# A minibinder against an IS110-family transposase

The binder covers a mostly helical surface where exposed hydrophobic side chains lie among many arginines. This surface belongs to an IS116/IS110/IS902 family transposase from Actinomycetes, and the 90-residue binder meets it with helices 1 and 3. All structures here are computer models, and the binding effects are predicted from them, not measured.

Target sequence: MLQATRITLGLLAHRIGRLSEQIRDVDARLARLVDCHAPQLLDVVGIGPDTAVALLITVGDNPERLDSEASFAALCGVSPVERSSGRRQFRRLNRGGDRQANAALHRIVFTRLRVDPRTQGYYERRIKEGKTRREIVRCLKRYAAREVFHLVKQLQPGPRS

Starting binder: SEAEVKELSQELDALAQELDQRIKDAVEKAGDEKNRKKIIRQTRRLIRRLERAKRKAQRLAKSYPAMGDIMISYAEDLLEDANILVDILQ

Computed backbone of the complex, before any changes:
């Protein structure tokens, strides 16, 4: 094995170690921030500090979308998609929070399917009922979005109006 | 393996971030034809990577149906957006 190859592998391993340490430090800081501002999010199965922060940023960037469950579900990309053409398609793609919120919901459902017996049972039952896998995933994401909506709605500035 | 499912999830997260960057680039730079063509090329490469990731998810779904299905859904959502971006820019 060439010496240059061994040196390169050593440099990559060192960089991976530094990146892993940086990630853990950021995760700890995010966990403290979430615990201070929205601790109830961390109690939801499938929501870690990373996912909680992503959802909070989406909510902060789109506060008007918290007026209903339906509006929030659309923000997260789990409502029936409006078919449209022309200029409005580009505006849809330019809503970065939508993709980040949708990605967060994928992570939640992924974790629940891995560790949560209730979610696993729901999935198996719906398969036996003849539902498509895409329909089941969409329902699981909508359920998660509903839970998130109610929690983040409670975080809005107090009862003063 | 479960490790493979987790790795695929991370790959899809990275691809989603790349797609976000391509969309931001398009908003800022697609008025210039050279930049527009570059973004189309980059997005088509991203589509090929997403299609490969989707095929990985489909294989994993044979052993891990539920987790594979969520990865397929994720890849399909990203593919839809990436194809729309190419259509808009062409």
């Amino acid at each position: 094995m060439l010496q240059a190859t061994r040196i390169t592998l050593g440099l990559l391993a060192h960089r991976i170690g530094r990146l892993s340490e940086q990630i853990r430090d950021v995760d700890a800081r995010l966990a403290r921030l979430v615990d201070c501002h929205a601790p109830q999010l961390l109690d939801v199965v499938g929501i870690g500090p990373d996912t909680a922060v992503a959802l909070l940023i989406t909510v902060g960037d789109n506060p008007e979308r918290l007026d209903s469950e339906a509006s929030f579900a659309a923000l997260c990309g789990v409502s029936p998609v409006e078919r449209s053409s022309g200029r409005r398609q580009f505006r849809r793609l330019n809503r970065g929070g939508d993709r980040q919120a949708n990605a967060a919901l994928h992570r939640i459902v992924f974790t629940r399917l891995r560790v949560d017996p209730r979610t696993q049972g729901y999935y198996e039952r719906r398969i036996k009922e003849g539902k498509t896998r895409r329909e089941i995933v969409r329902c699981l994401k909508r359920y998660a979005a509903r839970e998130v909506f109610h929690l983040v709605k409670q975080l809005q500035p107090g009862p003063r109006s | 393996s479960e490790a493979e499912v987790k790795e695929l999830s991370q790959e899809l997260d990275a691809l989603a971030q790349e797609l976000d960057q391509r969309i931001k680039d398009a908003v800022e730079k697609a008025g210039d034809e050279k930049n527009r063509k570059k973004i189309i090329r980059q997005t088509r490469r991203l589509i090929r990577r997403l299609e490969r990731a989707k095929r990985k998810a489909q294989r994993l779904a044979k052993s891990y149906p539920a987790m594979g299905d969520i990865m397929i859904s994720y890849a399909e959502d990203l593919l839809e957006d990436a194809n729309i971006l190419v259509d808009i820019l062409q």

Every substitution is in the binder. Each design is built on and compared with the running best, initially the starting binder.

## Around target V137

Q: Design 1 is K6->W + A26->Q + S73->W. K6 has no steady contact, A26 touches target F90, and S73 touches target V137. What happens?

A: It is predicted to bind far worse, and no reliable pose emerges. Larger side chains at 26 or 73 may crowd the interface.

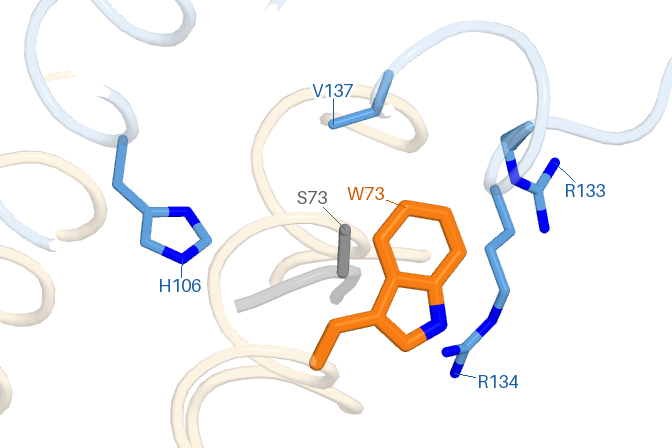
S73->W near target H106, R133, R134 and V137, with the old side chain gray, the new one orange and target residues blue. Each close-up shows one of several predicted models, with close polar atoms joined by dashes; the text follows the consensus of the predictions, so the two can differ.

Q: Design 2 is D69->N + S73->D. D69 hydrogen-bonds to target Y123 and forms a salt bridge with target R133, while S73 meets target V137. Can the charge move?

A: The result is a large predicted loss, with no dependable pose. Neutral asparagine cannot keep the salt bridge, which may contribute.

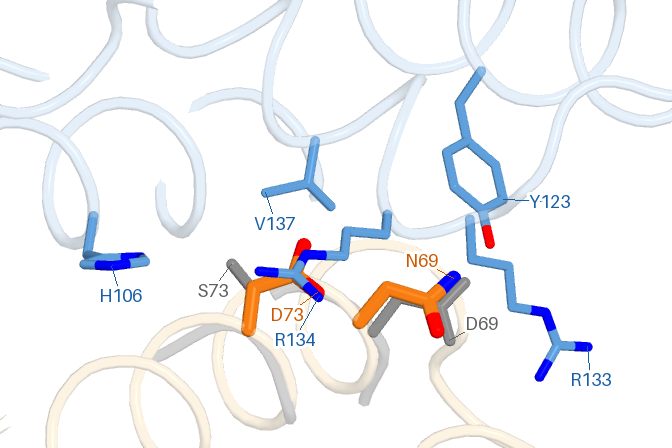
D69->N and S73->D near target Y123, R133 and V137.

Q: Design 3, I23->V + S73->D, changes residues touching target L93 and V137, respectively. How does it compare?

A: The pair is predicted to be neutral and is not kept. Both contacts survive, and D73 adds salt bridges to target R138 and K141. The cost of stripping water from these charges may offset their attraction.

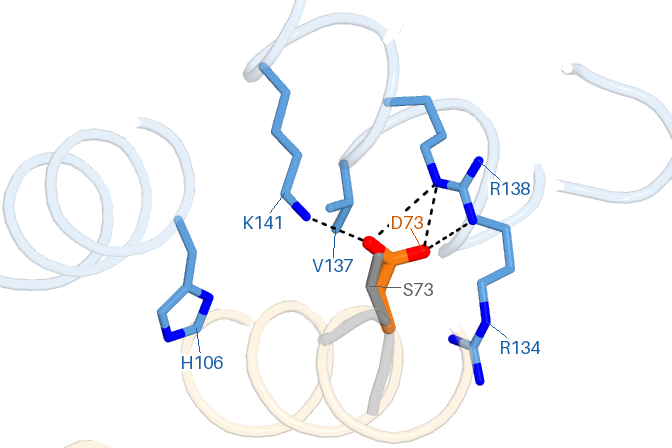
S73->D near target V137, R138 and K141.

## Polar and nonpolar contacts along both helices

Q: Design 4 is D20->N + D77->Q. D20 pairs with target R99, while D77 pairs with target K141 and hydrogen-bonds to target H106. What do amides do here?

A: Together they are computed to be strongly unfavorable, leaving the binder's placement uncertain. Removing two negative charges opposite a basic surface is a plausible cause.

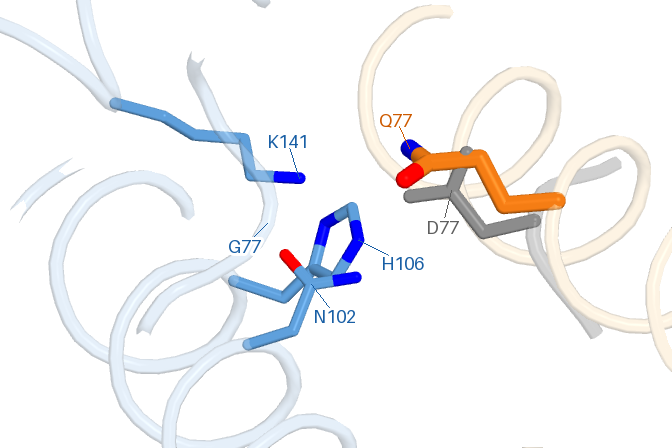
D77->Q near target N102, H106 and K141.

Q: Design 5 is Y74->V + I84->E. Y74 rests against target A103 and H106, and I84 against target Q89 and L93. What follows?

A: This is a much poorer predicted binder, without a settled pose. Valine may not fill the ring's space, and glutamate may suit the target's leucine poorly.

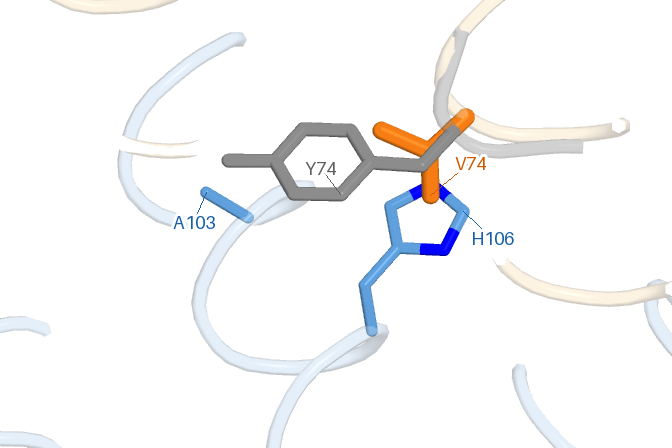
Y74->V near target A103 and H106.

Q: Design 6 is I70->R + I84->V. I70 nestles among target H106, V109, F110, L113 and V137, and I84 meets target Q89 and L93. How does it fare?

A: A large predicted loss follows, and the pose is unresolved. Burying arginine's charge among mostly nonpolar neighbors is the likelier problem, though neither substitution is tested alone.

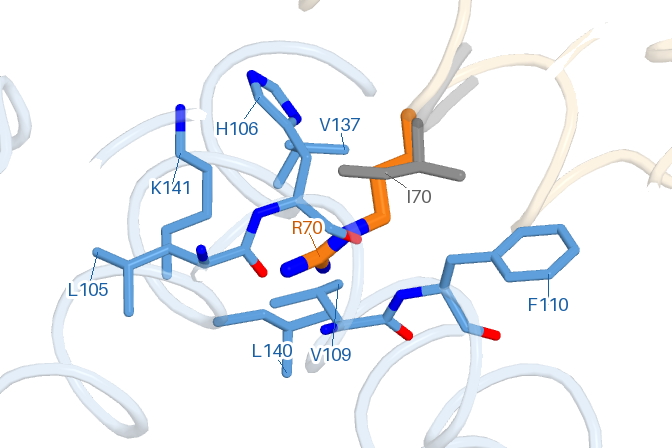
I70->R near target H106, V109, F110 and V137.

Q: Design 7 is I70->V + Y74->L + L85->M. I70 occupies that same patch, Y74 meets target A103 and H106, and L85 grazes target F90 and L93. What do these nonpolar replacements do?

A: They are predicted to be deleterious as a set. No trustworthy contacts are available to explain why, although leucine may be a poor stand-in for the flat tyrosine ring.

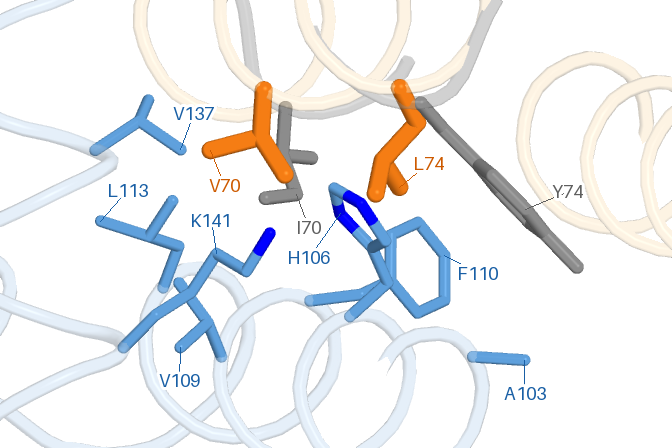
I70->V and Y74->L near target A103, H106 and F110.

Q: Design 8 is D20->N + V27->I. D20 forms a salt bridge with target R99, and V27 touches target F90 and N94. What is the effect?

A: The design is predicted to bind far worse and has no clear pose. The lost charge, the added bulk or their combination could be responsible.

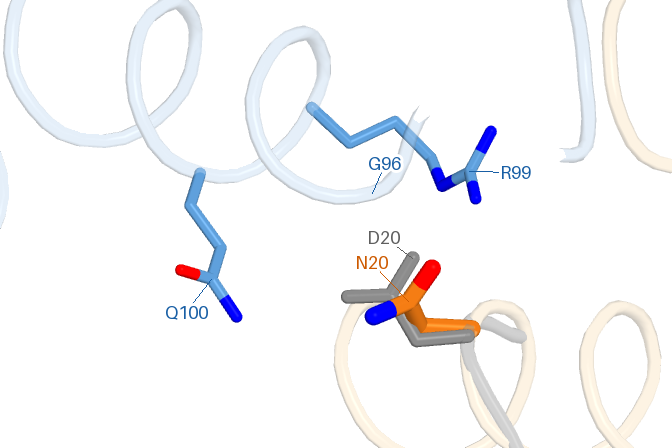
D20->N near target G96, R99 and Q100.

Q: Design 9 is I23->V + M67->L. I23 contacts target L93, and M67 lies against target F110 and R114. How does this pair do?

A: It is computed to be strongly unfavorable. Without a reliable pose, so large an effect from conservative substitutions remains unexplained.

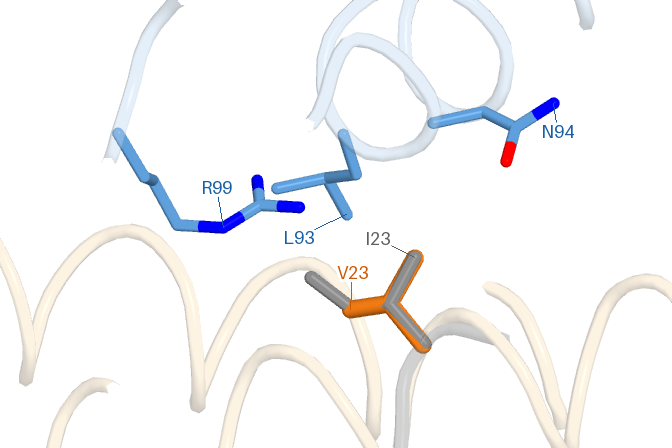
I23->V near target L93, N94 and R99.

Q: Design 10 is I70->M + Y74->R + D81->M. I70 and Y74 both contact target H106 and nearby nonpolar residues, while D81 pairs with target R92 and touches target L93. What results?

A: The predicted loss is large, and the binding geometry is uncertain. Adding an arginine while removing an acid probably works against this positively charged surface.

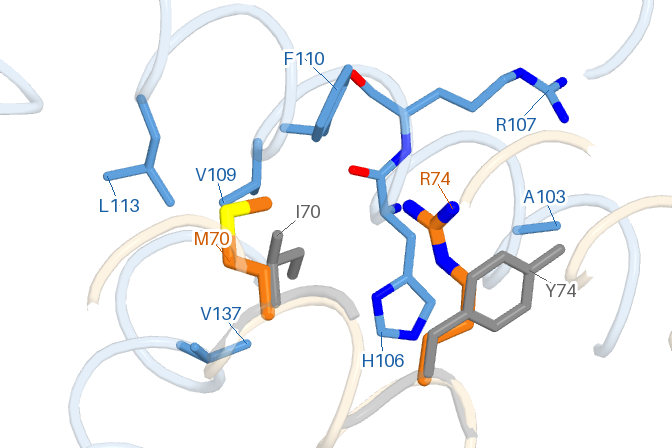
I70->M and Y74->R near target H106, R107 and F110.

Q: Design 11 is P65->M + I84->H + I88->L. P65 skims target Y123 and R133, I84 meets target Q89 and L93, and I88 meets target Q89 and F90. How do the ends of helix 3 respond?

A: This is a poorer predicted binder, with no firm placement. Altered side-chain shapes may fit less well around target F90 and L93.

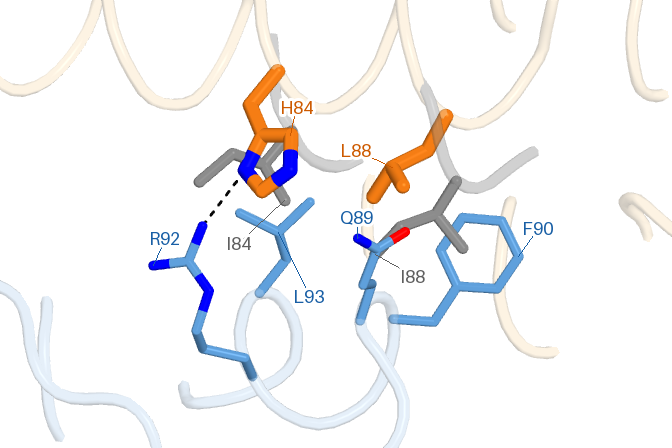
I84->H and I88->L near target Q89, F90, R92 and L93.

## Helix 1 and the surface around target F110

Q: Design 12 is K6->E + I70->V. K6 lacks a steady partner, while I70 touches target H106, V109, F110, L113 and V137. Which way does it go?

A: It is predicted to bind better and replaces the starting binder as the running best. E6 brushes target F110, V70 keeps target H106 and V137, and binder E76 now reaches target R134. The charge reversal may suit the basic surface, or valine may fit more easily, but their contributions cannot be separated.

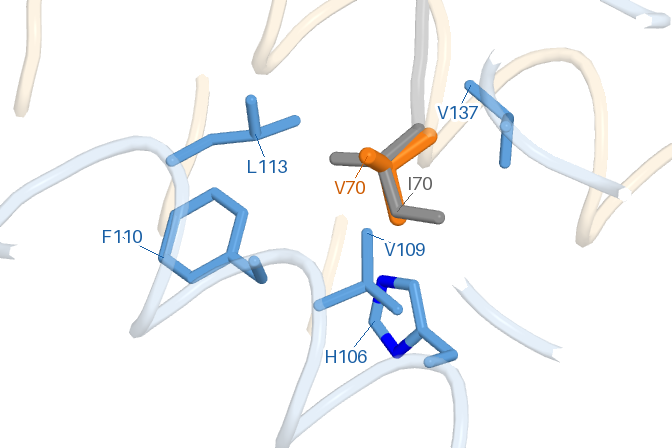
I70->V near target H106, F110 and V137.

Q: Design 13 is S9->F + D20->N. S9 only grazes target H106, while D20 now pairs with target R99 and hydrogen-bonds to target Q100. What happens?

A: A large predicted gain makes this the running best. F9 lies against target H106, R107 and F110, and N20 hydrogen-bonds to target R99. Binder E6 gains a salt bridge to target R107, and binder S73 and Y74 gain hydrogen bonds with target H106, although V70 and E76 lose contact with target V137 and R134, respectively. The new aromatic packing probably outweighs any cost of the lost charge.

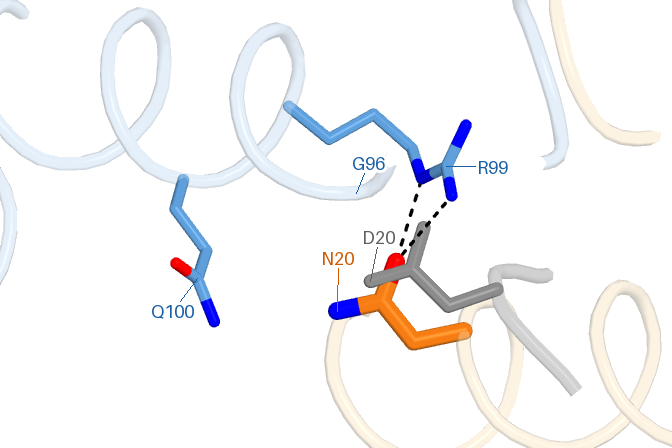
D20->N near target G96, R99 and Q100.

Q: Design 14 is V5->P + N20->D + I23->V. V5 touches target F110, N20 hydrogen-bonds to target R99, and I23 meets target L93 and R99. How does it compare?

A: The set is predicted to be beneficial and becomes the running best. P5 keeps target F110, V23 keeps target L93, and D20 regains its salt bridge to target R99 and hydrogen bond to target Q100. Binder D87 also pairs with target R92. These charge pairs may explain the gain, and proline is probably tolerated because it sits near the helix's start.

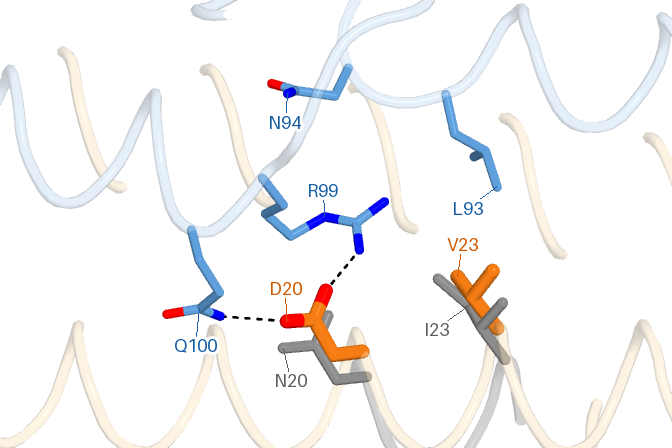
N20->D and I23->V near target L93, R99 and Q100.

## Helix 3 between target F110 and K141

Q: Design 15 is D20->N + M71->L + S73->D. D20 engages target R99 and Q100, M71 touches target F110, and S73 contacts target H106 and V137. What is the net effect?

A: Predicted binding is about unchanged, so the running best stays. L71 keeps target F110, and D73 adds salt bridges to target R134 and K141. Binder positions 13 and 20 lose theirs, so the changes may cancel.

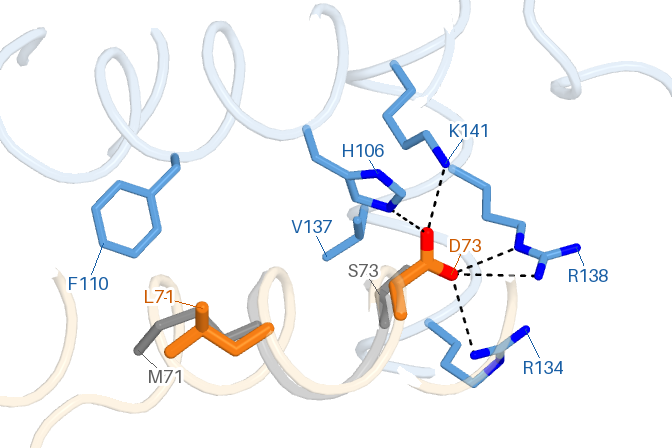
M71->L and S73->D near target F110, R134 and K141.

Q: Design 16 is M67->L + S73->D. M67 rests on target F110 and R114, while S73 hydrogen-bonds to target H106 and touches target V137. What follows?

A: The pair is predicted to be neutral and is not carried forward. L67 additionally reaches target L113, and D73 again pairs with target R134 and K141. Binder D77 already engages both, so another acid may add little.

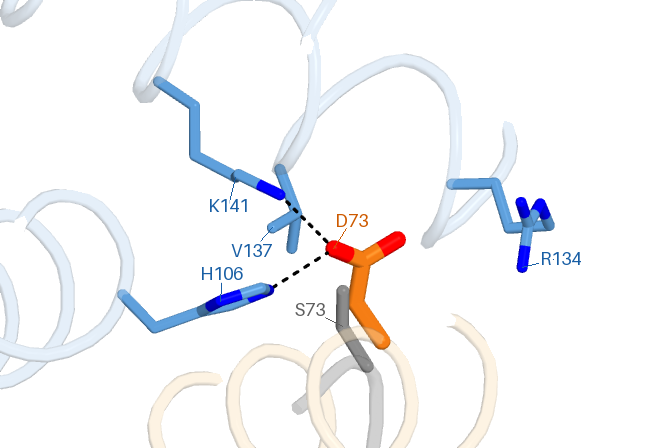
S73->D near target H106, R134, V137 and K141.

## The whole interface

Design 14 is the best overall and is predicted to bind far better than the start. It carries V5->P + K6->E + S9->F + I23->V + I70->V.

Final binder: SEAEPEELFQELDALAQELDQRVKDAVEKAGDEKNRKKIIRQTRRLIRRLERAKRKAQRLAKSYPAMGDVMISYAEDLLEDANILVDILQ

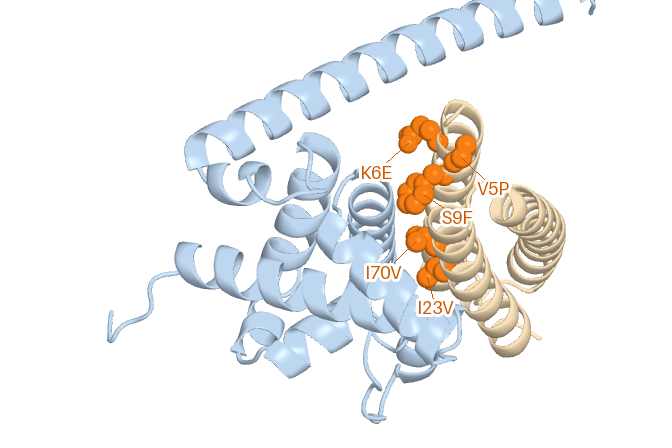
The final complex, with the target pale blue, the binder pale orange and side chains that differ from the start as orange spheres.

The predictions favor hydrophobic contacts bordered by acids, though every preference is inferred from combined substitutions. Aromatic binder residues F9 and Y74, with nonpolar M67, V70 and M71, cover the region around target H106 and F110. Small or branched nonpolar residues at binder positions 23, 26, 27, 84 and 88 cover target F90 and L93. Acids at binder positions 6, 13, 20, 69, 77 and 81 meet the target's basic side chains, although asparagine at 20 is tolerated in designs containing F9.

The predictions disfavor combinations that put arginine at binder position 70 or 74, remove the ring at 74, replace I84, add bulk at 26 and 73, or neutralize 69, 77 or 81. Serine appears sufficient at 73, where designs with extra salt bridges bring no predicted gain.